# Editing an antibody against a Cellvibrionaceae cytochrome c

Target, a mono/diheme cytochrome c family protein from Cellvibrionaceae (possibly one domain): MKCPAFSLSRRGFFGRCLLGALASLSLNLHAADPANGKTVYQMNCQACHQPAGAGIPGAFPPLADNANLAGNPDYIAQAIVKGVSGPLTVNGKSYNSVMPSMAHISDSDIADLVAYILSDLNGSSDLTLSEANISALR

Starting antibody Fv: VH: QVQLVQSGAEVKKPGASVKVSCKAFGYTSTAKFMHWVRQAPGQGLEWVGWINLESGRTRYAQKFQGRVTMTRDTSISTAYMELSRLRSDDTAVYYCARGIGEYSNAFASWGQGTMVTVSS VL: DIQMTQSPSSVSASVGDRVTIACQASQYIRSQLNWYQQRPGKAPQLLIYKASNLQSGVPSRFSGSGSGTDFTLTINSLQPEDFATYYCQQDLVAPFTFGGGTKLEIK

This is the structural model for those sequences.
Amino acid sequence: MKCPAFSLSRRGFFGRCLLGALASLSLNLHAADPANGKTVYQMNCQACHQPAGAGIPGAFPPLADNANLAGNPDYIAQAIVKGVSGPLTVNGKSYNSVMPSMAHISDSDIADLVAYILSDLNGSSDLTLSEANISALR
Amino acid sequence: QVQLVQSGAEVKKPGASVKVSCKAFGYTSTAKFMHWVRQAPGQGLEWVGWINLESGRTRYAQKFQGRVTMTRDTSISTAYMELSRLRSDDTAVYYCARGIGEYSNAFASWGQGTMVTVSS
Amino acid sequence: DIQMTQSPSSVSASVGDRVTIACQASQYIRSQLNWYQQRPGKAPQLLIYKASNLQSGVPSRFSGSGSGTDFTLTINSLQPEDFATYYCQQDLVAPFTFGGGTKLEIK
Repeated sequence: MKCPAFSLSRRGFFGRCLLGALASLSLNLHAADPANGKTVYQMNCQACHQPAGAGIPGAFPPLADNANLAGNPDYIAQAIVKGVSGPLTVNGKSYNSVMPSMAHISDSDIADLVAYILSDLNGSSDLTLSEANISALR
Repeated sequence: QVQLVQSGAEVKKPGASVKVSCKAFGYTSTAKFMHWVRQAPGQGLEWVGWINLESGRTRYAQKFQGRVTMTRDTSISTAYMELSRLRSDDTAVYYCARGIGEYSNAFASWGQGTMVTVSS
Repeated sequence: DIQMTQSPSSVSASVGDRVTIACQASQYIRSQLNWYQQRPGKAPQLLIYKASNLQSGVPSRFSGSGSGTDFTLTINSLQPEDFATYYCQQDLVAPFTFGGGTKLEIK
């Protein structure tokens, strides 16, 4: 939420804004958009993880129906921001490849991408991350 | 609000297959998934699986994997669930259901149910 | 799979009473918990989604609370039409498991 008290024509009108106590309204939110998330996926992820997150056995783990990802928005965001290396088991199959960091993707696009991966690809209900959550993972 | 109308009751012998249909009428919701849930007589609710109505992609509960197939025909707004190699413990009412929102798994709309009886 | 445990399995109460039904998940499910009412011979109906949001058309005497693993459905001022079985359901990850149900009998 923007606090209008600081924009109410007076620079010193600081002490009159008590809405913080009620307001924990936190209107500085990015509403996740899985449709944009799909576009972000197609541009940045699909070449490796394939259409609809199907993966390639032994080479690129699936991002659809992935027990490590389902219900786990923070893990997905961390994997995007920091990359993944070393041994990984996905749905009983082994992978040992490097996924490079995708830190160039904006916080808002990562939020949308996480929402797409969780909802369309893994069937998790409306789980979202804020831009602040993603920024904190960097 | 969407209405879901299912096909009629079925009586089958063990080893047979059954295909239940679920047709959507009315204002189209934004929900992308059709879910199937079953309820054996006197028992609770059990999730069977889902189909993404846009992509056709499916996910099934492990106990049905290999015996259930979910499909849809978007031209007639109809989803299907086929269960093969029927056993007596598959006797249940089978419901189709859709979520409140685009990706919600809170089932706001339910079909009337289809009784499937499996007996020798 | 996430197991959902409801208690009690049945309850008898009078019209006008307040009834609470508990649901416990075997692991953390955030607020991804839904409540359904099923009247005899009918399909289930959604009452509450995301732990505390009242579904459109549901009377305000129904409310939900909780997060994490412990959730509660409350019915204030019980009415004769509230005779039904109530189910909780987690929707965090498939399979979207249900509780065993609570049968509410009105005295």

Heavy- and light-chain residues carry the prefixes H: and L:, target residues carry none, and numbering is sequential along each chain. The site centers on Ser119 to Leu127, where a helix runs into a loop, and extends to Pro34, Asp65, Ala70, Gly71 and Pro73. Every structure and binding outcome here is computed, not measured. Each design is built from the best so far, called the reference, and compared with it.

## Design 1

What does H:Ser55Leu/L:Arg30Tyr/L:Gln32Thr/L:Val93Ile do?

The modelled interface improves, and this becomes the reference. In CDR-L1, L:Tyr30 keeps arginine's contact with Pro73, reaches Leu127 and hydrogen-bonds to Asp74, while L:Thr32 meets Ser125 as well as Leu127. L:Ile93 extends from Ala70 to Gly71, and H:Leu55 grazes Ala52. Fuller coverage of nonpolar surface probably helps, though no edit is isolated.

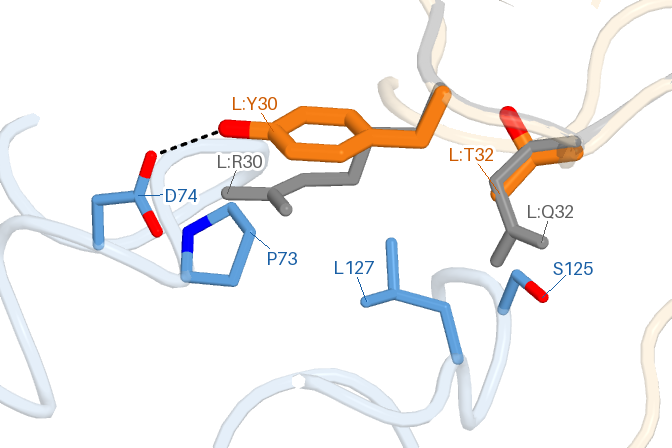
L:Arg30Tyr/L:Gln32Thr near Pro73, Asp74, Ser125 and Leu127, with old side chains gray, new ones orange and target residues blue. Here and below, any dashes link polar atoms that lie close in one sampled model; a bond that most other predictions lack is treated as absent in the text.

## Design 2

How does L:Phe96Met, in CDR-L3, fare?

Predicted affinity rises, and the edit stays. Phenylalanine lies against Gly123 and Ser124, whereas methionine only brushes Gly123. Elsewhere, H:Phe33 and H:Trp50 reach Asn122 and H:Glu102 pairs with Lys38, though the Asp74 hydrogen bond goes. A flexible side chain may let the heavy chain settle better.

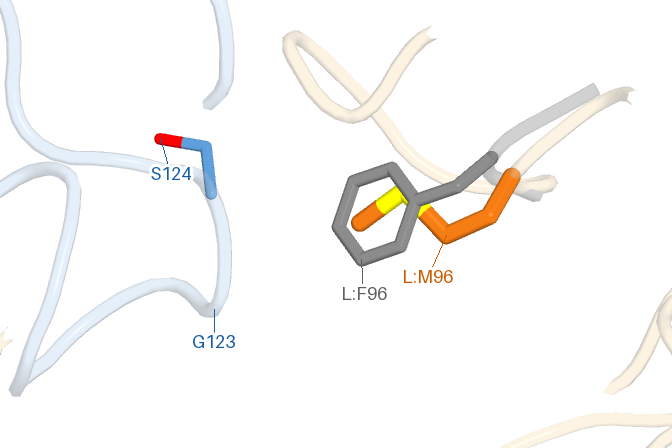
L:Phe96Met beside Gly123 and Ser124.

## Design 3

What follows from H:Asn105His/L:Leu92Tyr?

The design underperforms badly in silico and is dropped. In the reference, H:Asn105 of CDR-H3 hydrogen-bonds to the backbone of Ser119, Gly123 and Ser124, and L:Leu92 of CDR-L3 rests against Gly71. The variant cannot be placed reliably, so crowding by the larger rings is only a plausible explanation.

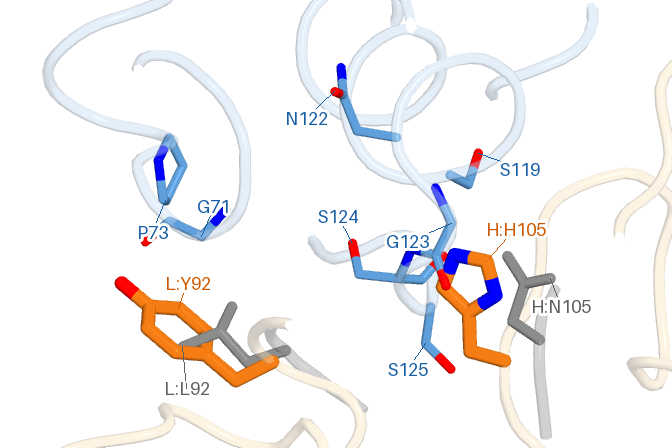
H:Asn105His/L:Leu92Tyr with Gly71, Ser119, Gly123 and Ser124.

## Design 4

What is the effect of H:Lys32Arg/L:Ser31Asn?

This design outperforms the reference in silico and replaces it. In CDR-H1, H:Arg32 adds a salt bridge to lysine's contact with Asp120, while remaining near the like-charged Lys38. Its broad guanidinium group may engage the carboxylate more easily. L:Asn31 gains a faint contact with Leu127, H:Arg57 pairs with Asp65 and the Asp74 bond returns, so either edit could contribute.

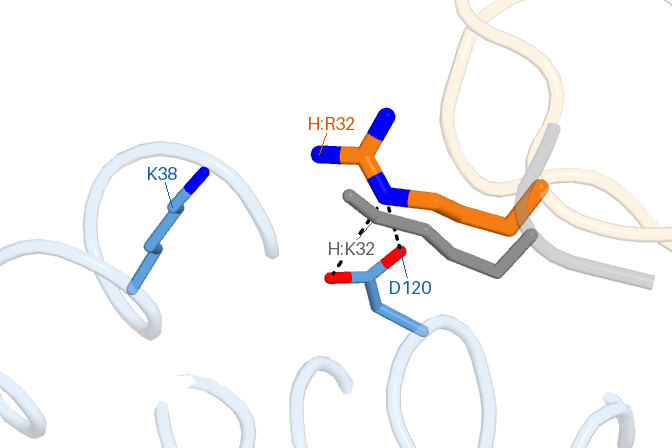
H:Lys32Arg near Lys38 and Asp120.

## Design 5

How does H:Phe33His/H:Trp50Asn/H:Tyr103Ser/L:Met96Ser compare?

The modelled interface deteriorates sharply, and the reference stands. H:Tyr103 covers Pro34, Ala35, Tyr116 and Asp120, but serine merely grazes Asp126. H:His33 sits more loosely than phenylalanine, H:Asn50 loses Asp65, L:Ser96 makes no lasting contact, and the antibody shifts. Shrinking three aromatic side chains together probably removes too much packing surface.

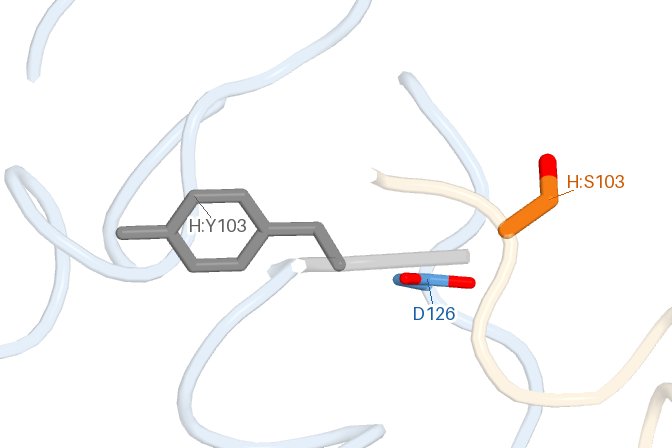
H:Tyr103Ser with Asp126.

## Design 6

What happens with H:Arg32His/H:His35Thr/H:Tyr103Trp/L:Asp91Ser?

Predicted affinity falls steeply, so none is kept. No dependable binding geometry emerges. Mostly neutral histidine is unlikely to preserve the Asp120 salt bridge, and tryptophan may not fit tyrosine's place by Pro34. The other edits alter neighbors of Gly123 and Ser125, leaving the cause unresolved.

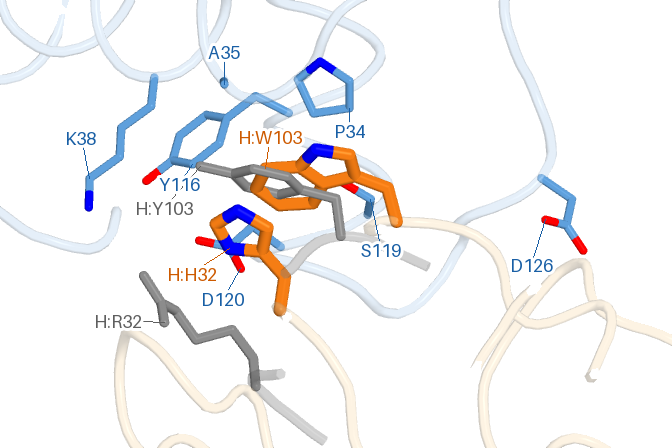
H:Arg32His/H:Tyr103Trp with Pro34, Lys38, Tyr116 and Asp120.

## Design 7

Where does H:Leu55Met/L:Leu92Thr lead?

It underperforms by a wide margin in silico and is discarded. L:Thr92 keeps its backbone hydrogen bond to Ser124 but loses leucine's contact with Gly71. In CDR-H2, H:Met55 trades firm contact with Ala52 for glancing ones, and H:Tyr103 loses Ala35 and Tyr116. Looser packing by both chains may explain the decline.

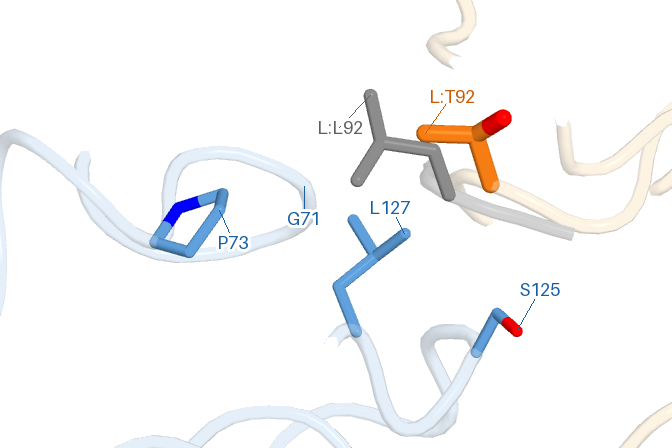
L:Leu92Thr near Gly71, Pro73, Ser125 and Leu127.

## Design 8

What does H:Ala106Ser, in CDR-H3, do?

Predicted affinity is essentially unchanged, and the reference keeps alanine. Neither side chain contacts the target consistently, so the added hydroxyl apparently has little to offer, although neighboring H:Asn105 gains a bond to the Gly123 backbone.

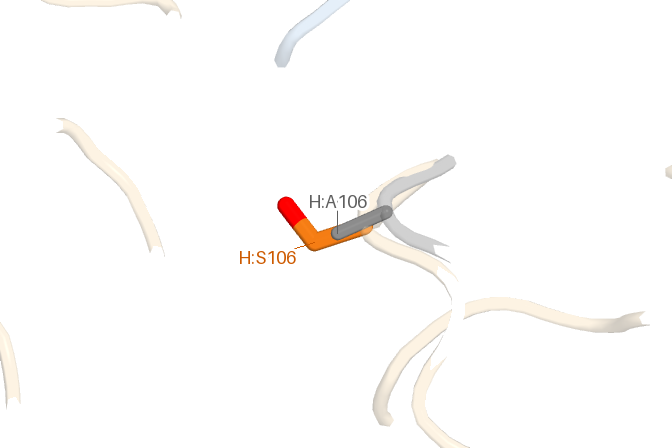
H:Ala106Ser, with no target residue close enough to draw.

## Design 9

How does H:Ala31Ser/H:Met34Val/H:Gly56Asp/L:Gln55His fare?

The modelled interface improves, and all four edits carry forward. None of these positions holds a target contact before or after, so direct contacts do not explain the gain. Elsewhere, H:Arg32 gains a hydrogen bond to the Asp120 backbone and H:Asn52 one to Asp65, while H:Arg59 loses its salt bridge with Asp65. The edits may subtly reshape the loops.

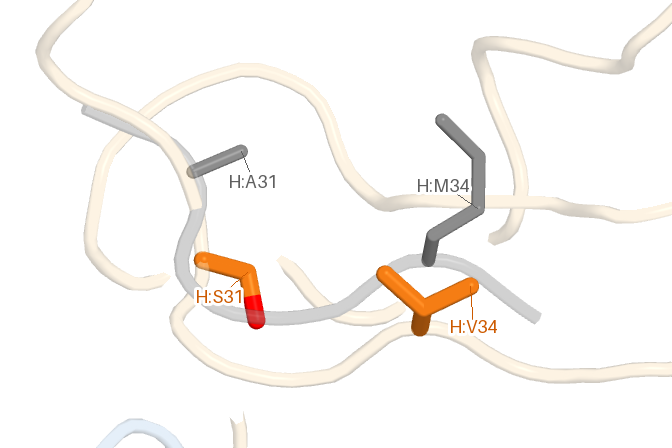
H:Ala31Ser/H:Met34Val, with no target residue close enough to draw.

## Design 10

What comes of H:Tyr103Arg/L:Thr32Val?

Predicted affinity falls markedly, and the reference remains. H:Arg103 meets Pro34 and Ser119 but gives up Ala35, Tyr116 and Asp120. L:Val32 loses Leu127 and only skims Ser125, and the antibody moves. Arginine probably substitutes poorly for the aromatic ring, though losing threonine's hydroxyl may also matter.

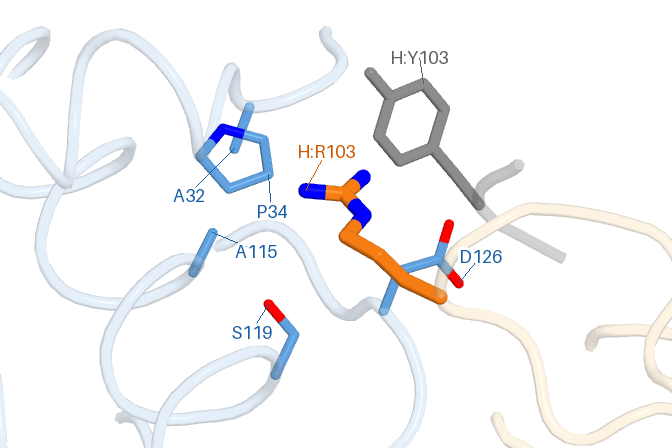
H:Tyr103Arg near Pro34, Ser119 and Asp126.

## Design 11

How does H:Arg59Tyr/L:Leu92Ile compare?

The modelled interface deteriorates greatly, and neither edit stays. H:Tyr59 loses arginine's hydrogen bond to the Asp65 backbone. L:Ile92 still touches Gly71 and bonds to Ser124, but its backbone bond with Gly71 disappears. Branching next to the backbone, shared with threonine in design 7, may suit this position poorly, though neither is tested alone.

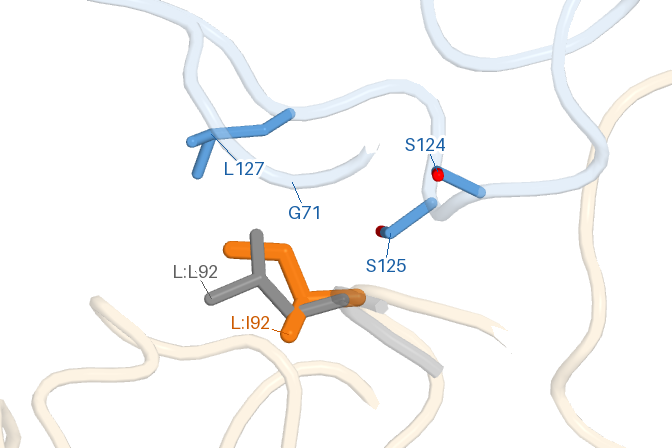
L:Leu92Ile with Gly71, Ser124, Ser125 and Leu127.

## Design 12

What results from H:Val34Phe/H:Leu55Phe/L:Tyr30Lys/L:Ile93Arg?

The design underperforms heavily in silico and is set aside. H:Phe55 moves from Ala54 to Ala52, Tyr116 and Leu121, while H:Phe34 stays off the target. L:Lys30 exchanges Pro73, Asp74 and Leu127 for a salt bridge with Asp126, and L:Arg93 bonds to the Ala70 backbone but loses Gly71. The antibody shifts, and the new contacts apparently cannot compensate for those lost.

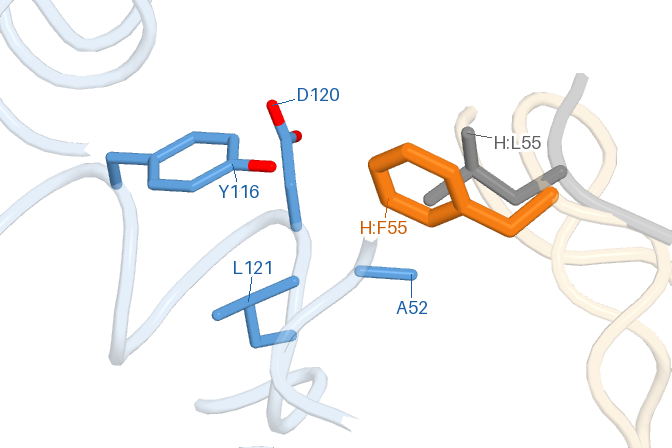
H:Leu55Phe near Ala52, Tyr116, Asp120 and Leu121.

## Design 13

What does H:Arg32Tyr/H:Leu55Ser/L:Thr32Glu/L:Ile93Val do?

Predicted affinity falls far below that of the reference, which stays. The complex is too uncertain to assign new contacts. Tyrosine lacks the charge that pairs with Asp120, glutamate puts a charge near Leu127, and serine and valine offer less surface to Ala54 and Gly71. Any of these could contribute.

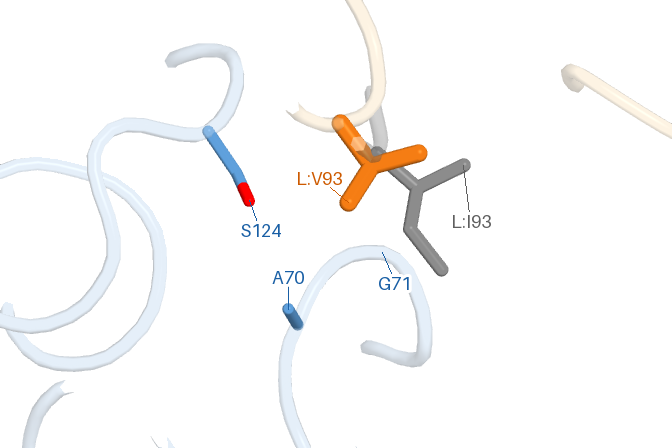
L:Ile93Val with Ala70, Gly71 and Ser124.

## Design 14

What is the effect of H:Tyr103Glu/L:Ile93Thr?

The modelled interface deteriorates, though less severely, and the edits are dropped. H:Glu103 keeps none of tyrosine's contacts, L:Thr93 retains Ala70 without Gly71, and H:Trp50 and H:Arg57 lose contacts with Asp65. A carboxylate seems ill suited to a largely nonpolar patch bordered by Asp120.

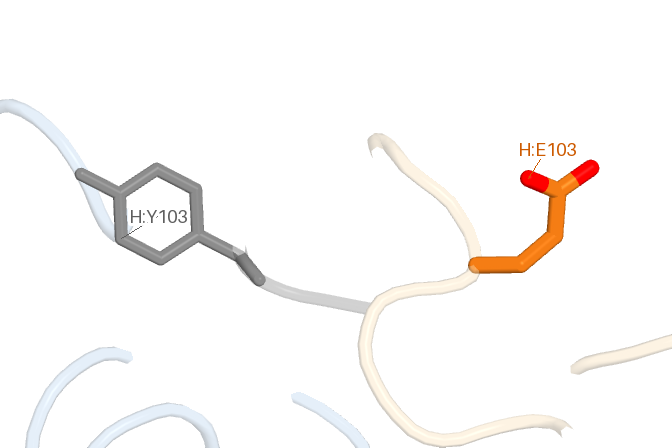
H:Tyr103Glu, with no target residue close enough to draw.

## Design 15

How does L:Met96Thr fare?

It underperforms strongly in silico, so methionine stays. Threonine loses the light contacts with Gly123 and Ser124. The antibody shifts, H:Phe33 leaves Leu121 and Asn122, and H:Arg32 loses its bond to the Asp120 backbone. Together with designs 2 and 5, this suggests that a long, flexible, nonpolar side chain here supports the surrounding interface.

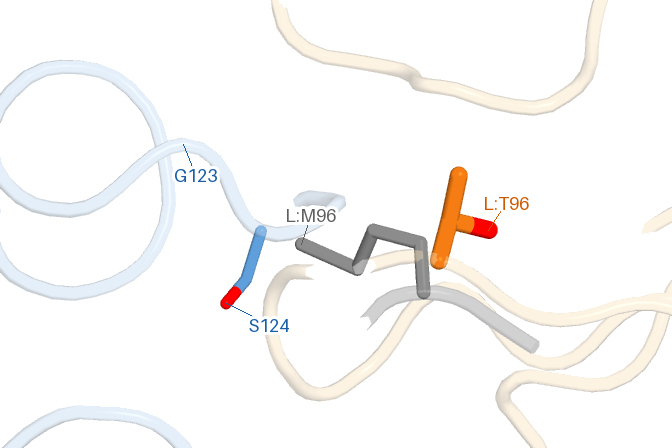
L:Met96Thr beside Gly123 and Ser124.

## Design 16

What happens with H:Arg32Lys/H:Leu55His/H:Arg59Asn/L:Asp91Tyr?

Predicted affinity falls sharply, and the reference holds. The replaced residues meet Asp120, Ala54, Asp65 and Ser125 respectively, but the variant has no trustworthy placement. Earlier references tolerate H:Lys32, so the other edits, perhaps a bulky L:Tyr91 against Ser125, seem likelier causes.

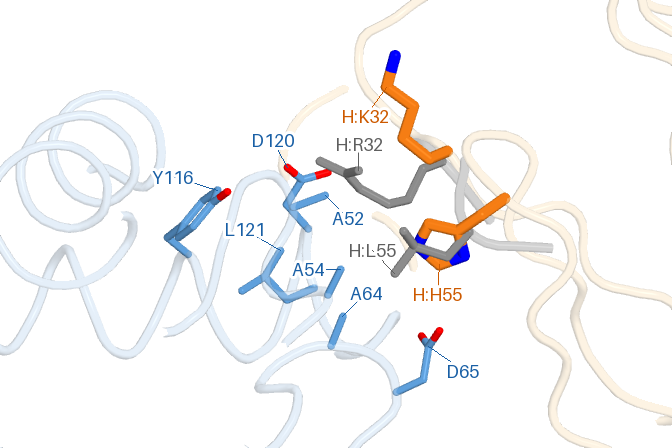
H:Arg32Lys/H:Leu55His with Ala52, Ala54, Asp65 and Asp120.

## What the target wants

Design 9 is the overall best, combining the edits of designs 1, 2, 4 and 9, and it far outperforms the start in silico.

Its sequence: VH: QVQLVQSGAEVKKPGASVKVSCKAFGYTSTSRFVHWVRQAPGQGLEWVGWINLELDRTRYAQKFQGRVTMTRDTSISTAYMELSRLRSDDTAVYYCARGIGEYSNAFASWGQGTMVTVSS VL: DIQMTQSPSSVSASVGDRVTIACQASQYIYNTLNWYQQRPGKAPQLLIYKASNLHSGVPSRFSGSGSGTDFTLTINSLQPEDFATYYCQQDLIAPMTFGGGTKLEIK

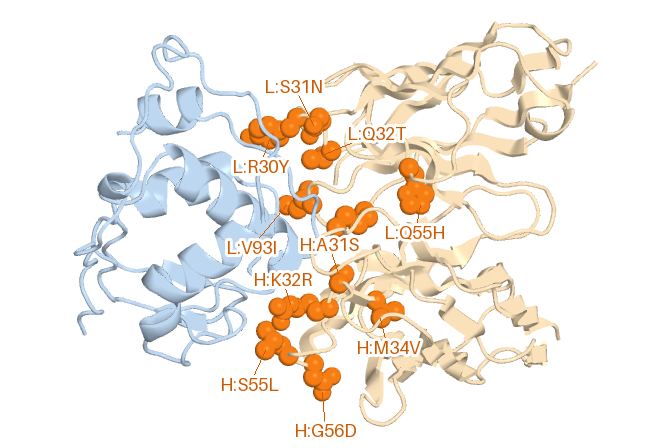
The final complex, with the target pale blue, the binder pale orange and side chains that differ from the start as orange spheres.

On the heavy chain, the predictions favor aromatic packing, with H:Tyr103 over Pro34, Ala35 and Tyr116, H:Phe33 along Leu121 to Gly123, and H:Trp50 against Asp65. They also favor arginines facing the acids, H:Arg32 at Asp120 and H:Arg57 and H:Arg59 around Asp65, plus the compact amide of H:Asn105 for bonds to the target backbone.

On the light chain, they favor L:Tyr30 across Pro73, Asp74 and Leu127, small polar L:Thr32 and L:Asp91 at Ser125, and positive L:Lys50 at Asp126. Aliphatic L:Leu92 and L:Ile93 cover the Ala70 to Gly71 loop. The clearest preference is for flexible L:Met96, where single edits show both phenylalanine and threonine to be poorer in silico.

The other preferences are less certain, since they rest on grouped edits or contacts alone. Overall, the predictions argue against shrinking the heavy-chain aromatics, adding rings beside the Gly123 to Ser125 loop, and exchanging nonpolar contacts for charges.